Q: The target is a pyridoxamine 5'-phosphate oxidase family protein from a Chitinophagaceae bacterium.

Target sequence: MPAIKSNPVRGSLNSMRDMILSSATPLFTSSLTKRPVPMKPHGDSLVEPDGSILFFVDGCVLSRVDGRTHRAQLFYANGRETSYLSVTGNVELVNDPDTIRGCRNRQTVAGAIADTDVLVKVTPVTAFCWNTRTGELVPLIKPAG

Starting minibinder: MMSEKRKETIEILKELKRKYPDNPVVRDIVEFALSVAENMDDEESIELIYDFVTKLTEYLANQ

Predicted complex (target, then binder):
Amino acid sequence: MPAIKSNPVRGSLNSMRDMILSSATPLFTSSLTKRPVPMKPHGDSLVEPDGSILFFVDGCVLSRVDGRTHRAQLFYANGRETSYLSVTGNVELVNDPDTIRGCRNRQTVAGAIADTDVLVKVTPVTAFCWNTRTGELVPLIKPAG
Amino acid sequence: MMSEKRKETIEILKELKRKYPDNPVVRDIVEFALSVAENMDDEESIELIYDFVTKLTEYLANQ
Repeated sequence: MPAIKSNPVRGSLNSMRDMILSSATPLFTSSLTKRPVPMKPHGDSLVEPDGSILFFVDGCVLSRVDGRTHRAQLFYANGRETSYLSVTGNVELVNDPDTIRGCRNRQTVAGAIADTDVLVKVTPVTAFCWNTRTGELVPLIKPAG
Repeated sequence: MMSEKRKETIEILKELKRKYPDNPVVRDIVEFALSVAENMDDEESIELIYDFVTKLTEYLANQ
């Protein structure tokens, strides 16, 4: 199944990044894992300029490494639980050692990442933010087309 | 207490699914939240989802 392209709403990638950076550990589900049930990643979520989201997960939960496109869902809440972010996208393992080392070095808590943890990358396809104070449920990323 | 919140969360989600069957945002959220309520064991995750779905229910009822 080919990856679904996305078309972010103007300025929305910065909004998504800011929400992610201000949020607690997300809940993550994906067909990449042995059981596609929600789990908590380890350490910080990192956001690339293109909107890709990188984080570590326990390597023991992965079912297999293959070339297929896998789907993922991420759910973030800010610490006051007044705003929520839902992201769906395509997920892949990151095998590049320099990228892995860079992401380990960007962690804010020493020792948050175990040696057996693996780095995954989620490329967002859809995302929405809900601010409960304004009552607005706002799409941040829409599928292309 | 966690068992009660889990049980209540599941009931709220079933009602949201029944009331908003054609809303794709609600449908996706209900599927995700049910998976959390049914499969996660930590109190923090259950409380997060409970608080979220309670707020979502009030929001949808007031539109």

All structures here are computer models, and the effects on binding are predicted from them rather than measured.

What do the binder mutations E44D, F52K and Y59H do?

A: Initially, E44 forms a salt bridge with target K40, F52 rests on target F75, Y84 and W130, and Y59 meets target W130 and G135. The candidate ranks far worse than the starting baseline and has no reliable pose. Putting charged lysine among aromatic rings is a likely cost.

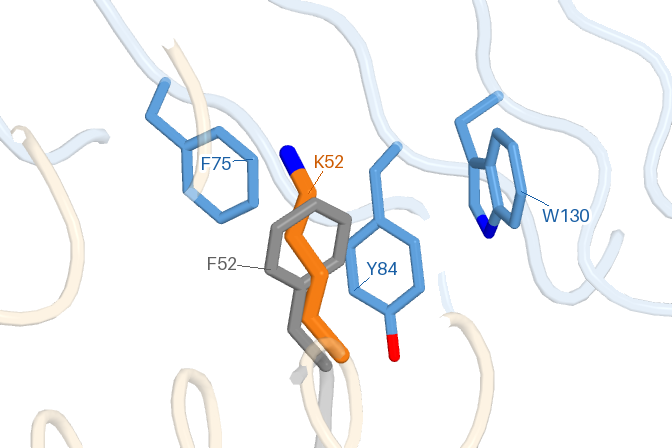
Binder F52K beside target F75, Y84 and W130, with the old side chain gray, the new one orange and target residues blue. Here and below, any dashes link polar atoms that lie close in one sampled model; some don't hold up in repeat predictions, and the text doesn't count them.

Q: What about D42S, L48E and K55R?

A: Loop residue D42 pairs with target K40, and L48 touches target F75 and E81. K55 lies against target Y84 and W130, hydrogen-bonding to that tyrosine and the target's E81 backbone. These mutations are expected to hurt greatly. No dependable pose emerges, but E48 may repel target E81.

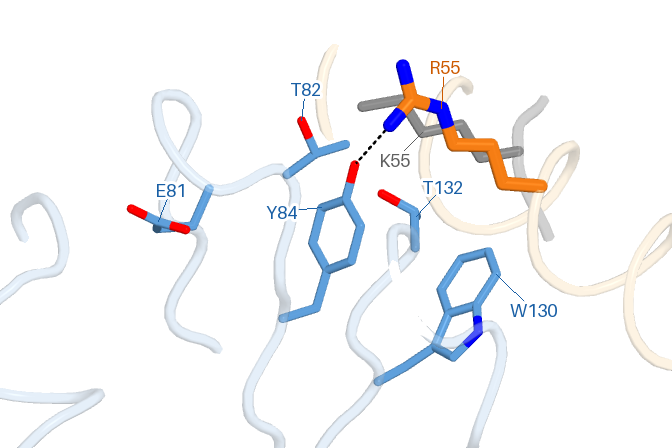
K55R with target E81, T82, Y84, W130 and T132.

Q: And V25L, D42Q and F52M?

A: V25, in helix 2, contacts target F128, while D42 holds its salt bridge and F52 its aromatic cluster. This ranks much worse, and without a trustworthy pose the cause is unclear.

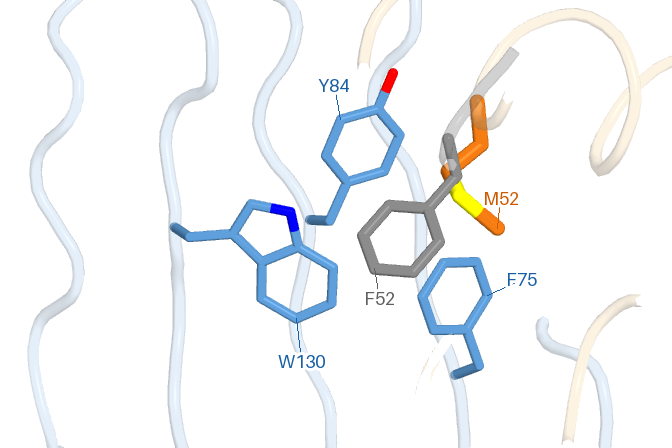
F52M with target F75, Y84 and W130.

Q: How do D28I, S35H and N39Q fare in helix 2?

A: D28 grazes target Q73, S35 touches target P38, and N39 touches target V37. The ranking is about level, so the baseline stays. H35 now meets target P36, while Q39 hydrogen-bonds to that proline's backbone and contacts target P38, apparently an even trade.

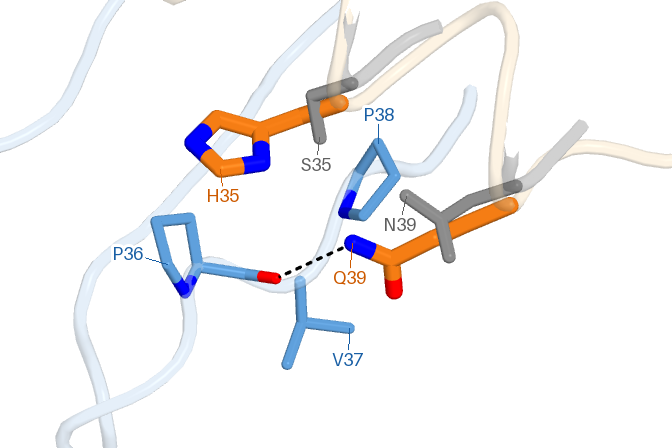
S35H and N39Q with target P36, V37 and P38.

Q: What happens with V25P, D51N and L56F?

A: V25 sits on target F128. In helix 3, D51 lies near the similarly charged target E81, and L56 touches target W130. The candidate ranks better and becomes the baseline. P25 and F56 keep those partners, N51 hydrogen-bonds to target E81, and binder I29 gains target F75. Relieving repulsion and adding a ring beside tryptophan could both contribute, though neither is isolated.

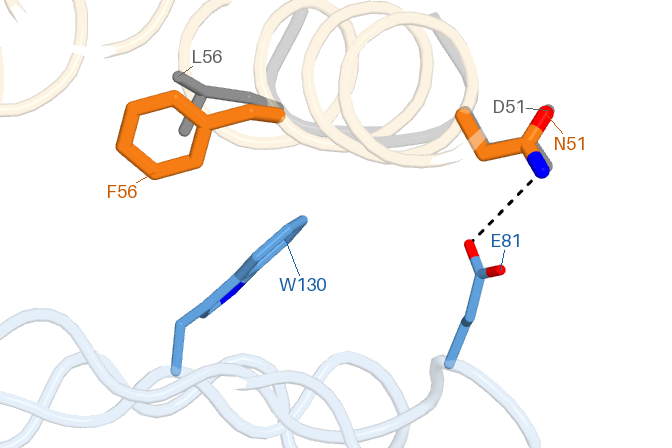
L56F and D51N with target E81 and W130.

Q: What of D28F, E44Y and F56Y?

A: In this baseline, D28 has a backbone hydrogen bond with target Q73, E44 meets target T25 and K40, and F56 touches target W130. Little change is expected, and the mutations are dropped. F28 contacts target Q73 and T88, and Y56 keeps the tryptophan. Y44 exchanges its salt bridge for packing and a hydrogen bond to the target's T25 backbone. Gains may offset losses, which include binder I29's contact with target F75.

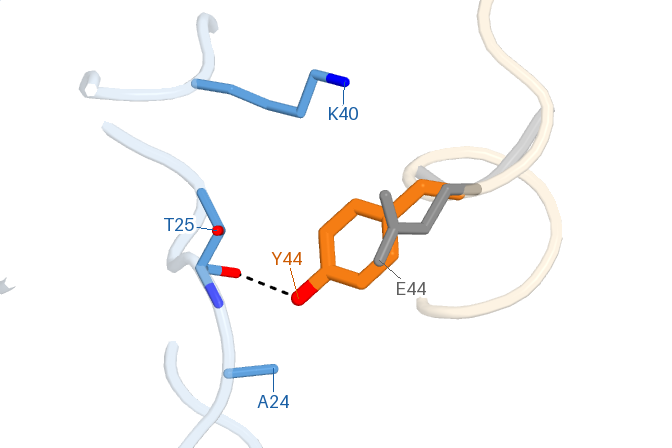
E44Y with target A24, T25 and K40.

Q: How about D28S, D42N and K55R?

A: D28 bonds with target Q73, D42 with target K40, and K55 with target E81 and Y84. The set is expected to hurt. S28 still bonds to the glutamine and R55 adds a salt bridge to target E81, but N42 has no lasting contact. Losing the loop's charge pair may outweigh the new one.

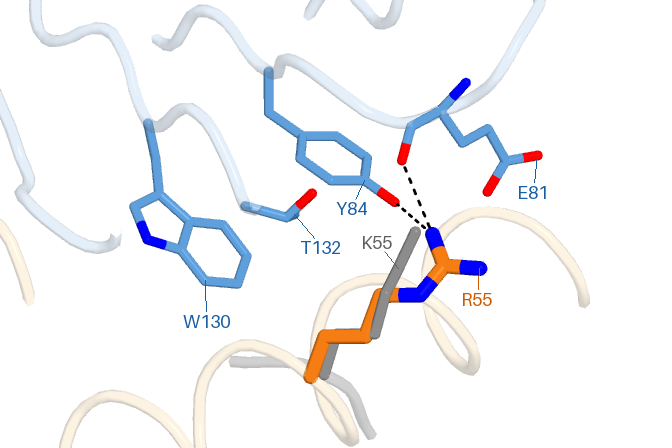
K55R with target E81, Y84, W130 and T132.

Q: What follows from D28F, K55G and Y59W?

A: D28 meets target Q73, K55 spans target E81, Y84 and W130, and Y59 covers target W130, G135 and L137. The result ranks far worse, with no settled pose. Glycine is a plausible cause, since it removes the lysine's side chain and tends to destabilize helices.

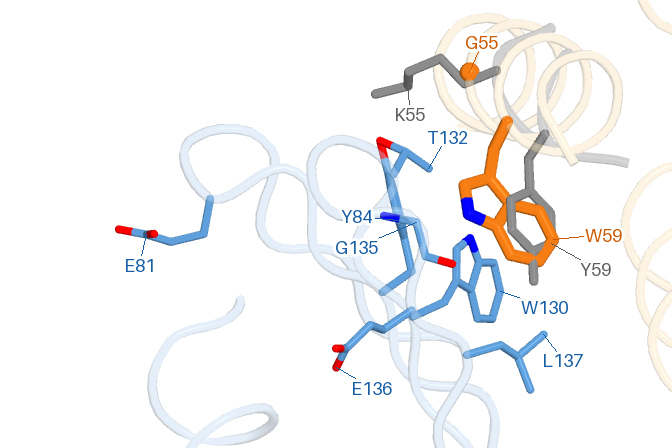
Y59W and K55G with target E81, Y84, W130, G135 and L137.

Q: And D28S, F32K and F52W?

A: D28 meets target Q73, F32 spreads across target L27, T29, Q73 and F75, and F52 occupies the aromatic cluster. This is expected to hurt severely. The placement is uncertain, but lysine probably suits the largely nonpolar patch poorly, and tryptophan may crowd the cluster.

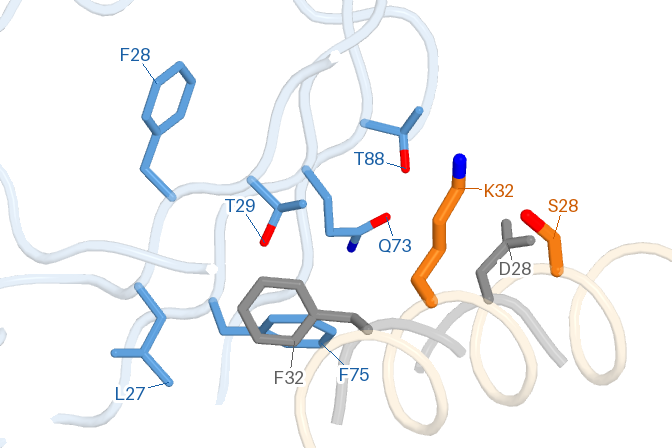
F32K and D28S with target L27, T29, Q73, F75 and T88.

Q: Where do N51Q, F52Q and K55I land?

A: N51 and K55 hydrogen-bond to target E81, while F52 and K55 share target Y84 and W130. The candidate ranks much worse and lacks a convincing pose. Glutamine may be too polar at 52, and isoleucine's side chain cannot replace lysine's hydrogen bonds.

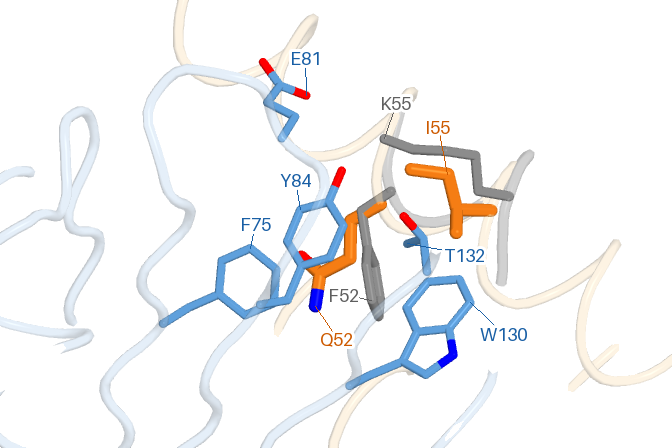
K55I and F52Q, overlaid on the baseline pose, with target F75, E81, Y84 and W130.

Q: What do D42K, K55E and Y59F do?

A: D42 pairs with target K40, K55 bonds to target E81 and Y84, and Y59 covers target W130, G135 and L137. They are expected to hurt substantially. No reliable pose is found, plausibly because both charge reversals bring like charges together.

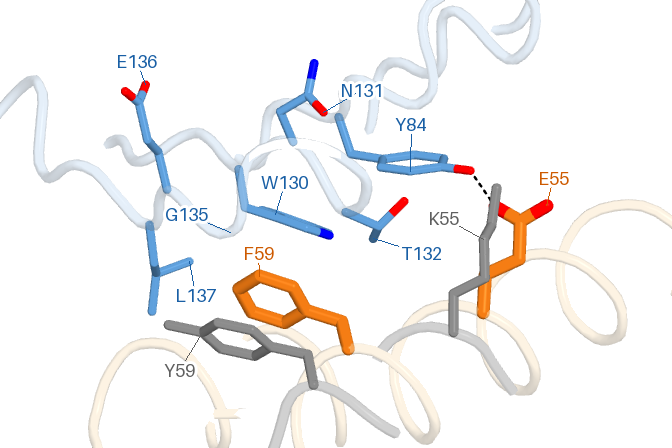
K55E and Y59F with target Y84, W130, G135 and L137.

Q: What about I29V, I49V and F52R?

A: I29 touches target F75, I49 touches target L27, and F52 sits in the aromatic cluster. This ranks far worse, leaving the pose unresolved. Shorter side chains may thin the packing while arginine brings charge into it.

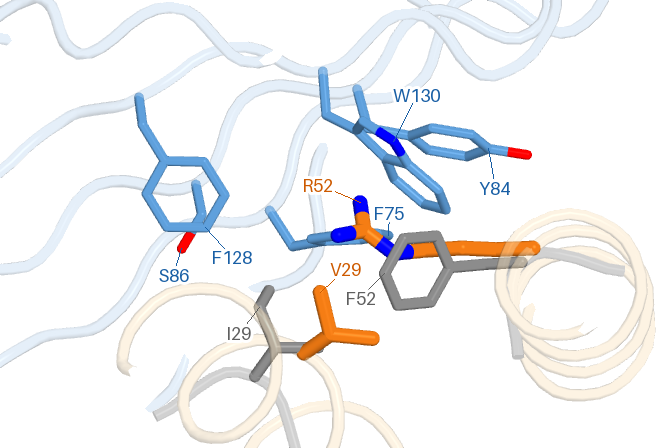
F52R and I29V with target F75, Y84, F128 and W130.

Q: How do E44P, F52L and F56Y compare?

A: E44 contacts target T25 and K40, F52 the aromatic cluster, and F56 target W130. Together they rank much worse. L52 and Y56 keep their partners, but P44 only brushes the lysine. Binder V36 and K55 also lose packing against target L27 and Y84, respectively. Proline may disturb the start of helix 3, though its effect is not isolated.

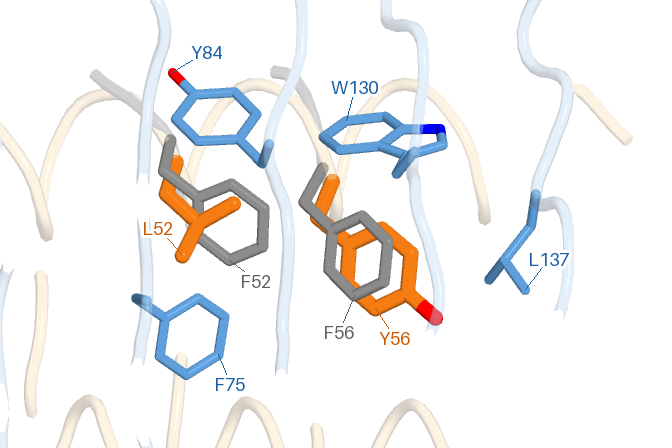
F52L and F56Y with target F75, Y84, W130 and L137.

Q: And F32Y, F52I and Y59L?

A: F32 and F52 share target F75, while F52 and Y59 share target W130. The combination is expected to hurt heavily. There is no firm pose to inspect, but losing both rings beside that tryptophan could weaken the packing.

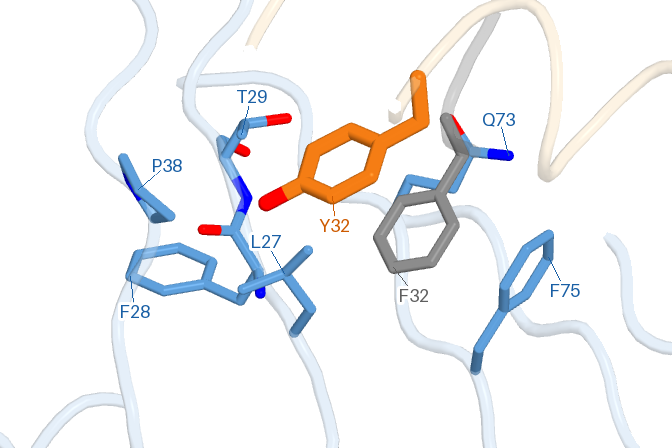
F32Y with target L27, T29, P38, Q73 and F75.

Q: What comes of K55L, F56Y and Y59Q?

A: All three old residues touch target W130, and K55 also bonds to target E81 and Y84. The candidate ranks far worse. L55 contacts target W130 and T132 without those hydrogen bonds, Y56 hardly reaches the tryptophan, and Q59 loses target L137. These losses probably add up.

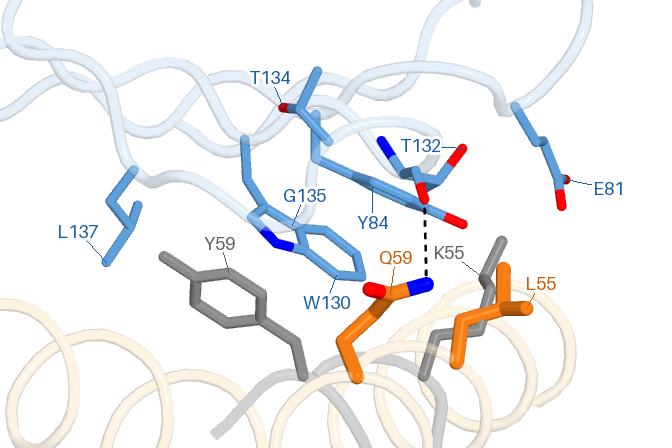
K55L and Y59Q with target E81, Y84, W130, T132, G135 and L137.

Q: How about L48E, F52I and F56L?

A: L48 lies against target L27, F75 and E81, F52 against the aromatic cluster, and F56 against target W130. This is expected to hurt badly, and no clear pose results. An acid near target E81 and reduced aromatic packing are both possible causes.

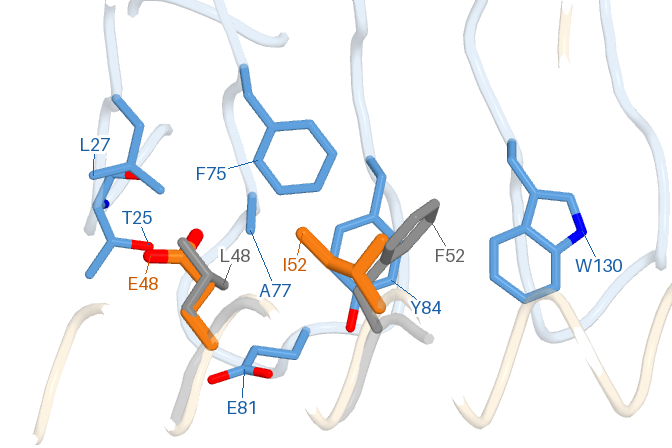
L48E and F52I, overlaid on the baseline pose, with target L27, F75, E81, Y84 and W130.

Q: What happens with N39Q, F52L and Y59W?

A: N39 touches target P38, F52 the aromatic cluster, and Y59 target W130, G135 and L137. These mutations are expected to help, and all enter the baseline. Each keeps its partners, while Q39 and W59 add hydrogen bonds to the target backbone at P36 and G135, respectively. Binder P25 also gains target L137. The added bonds may explain the gain, but each mutation appeared earlier in a candidate that ranked no better, so context seems to matter.

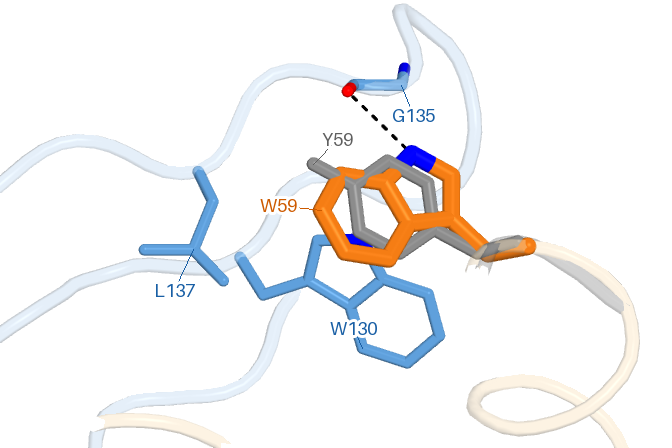
Y59W with target W130, G135 and L137.

Q: And S45E, L48F and L52I?

A: S45 skims target L27 and K40, L48 contacts target L27 and E81, and L52 meets target F75, Y84 and W130. The candidate ranks much worse. E45 gains a salt bridge to target K40, and F48 meets target L27, F75 and A77. However, I52 loses target W130, and binder M40 loses target L27 and M39. A bulkier 48 and differently branched 52 may spoil the fit.

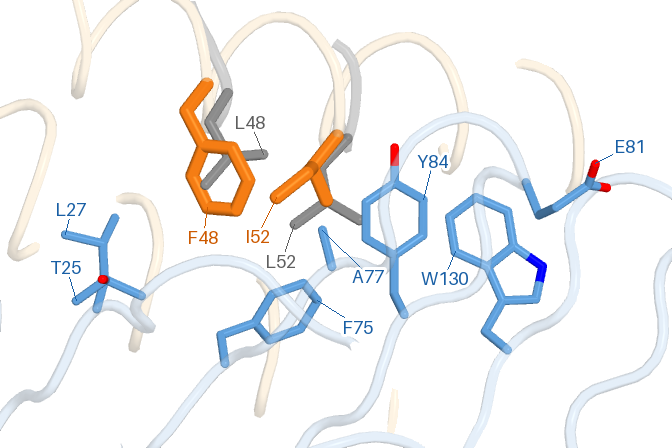
L48F and L52I with target L27, F75, A77, E81, Y84 and W130.

Q: Which design is best overall?

A: The one carrying V25P, N39Q, D51N, F52L, L56F and Y59W. It ranks far better than the start, and its interface is predicted with confidence.

Final sequence: MMSEKRKETIEILKELKRKYPDNPPVRDIVEFALSVAEQMDDEESIELIYNLVTKFTEWLANQ

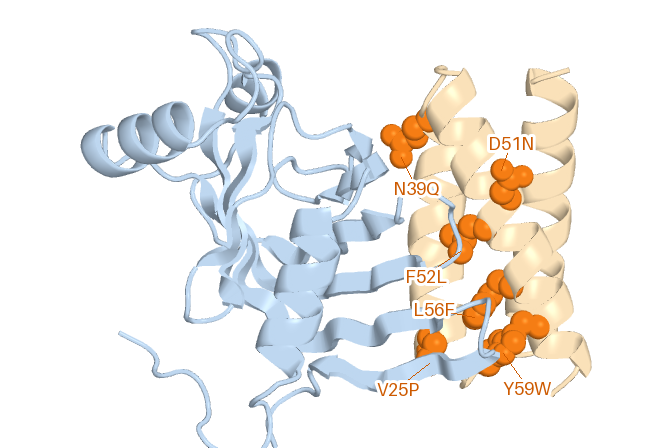
The whole final complex, with the target pale blue, the binder pale orange and side chains that differ from the start as orange spheres.

Q: What does this target want from a binder?

A: The predictions favor nonpolar coverage of the target's strands. Binder F32, M40 and L48 surround target L27, and P25 and I29 cover target F128. Position 52 takes leucine or phenylalanine against target F75, Y84 and W130, with rings at 56 and 59 also meeting that tryptophan.

Around this core, they favor lysine at 55 bonding to target E81 and Y84, neutral asparagine at 51, and acids near target K40, particularly D42. Binder Q39 and W59 supply hydrogen bonds to the target backbone.

They disfavor charge at 32 or 52, isoleucine at 52, acids facing target E81, proline at 44 and replacing K55. Because the mutations come in groups, each single-position preference remains an inference.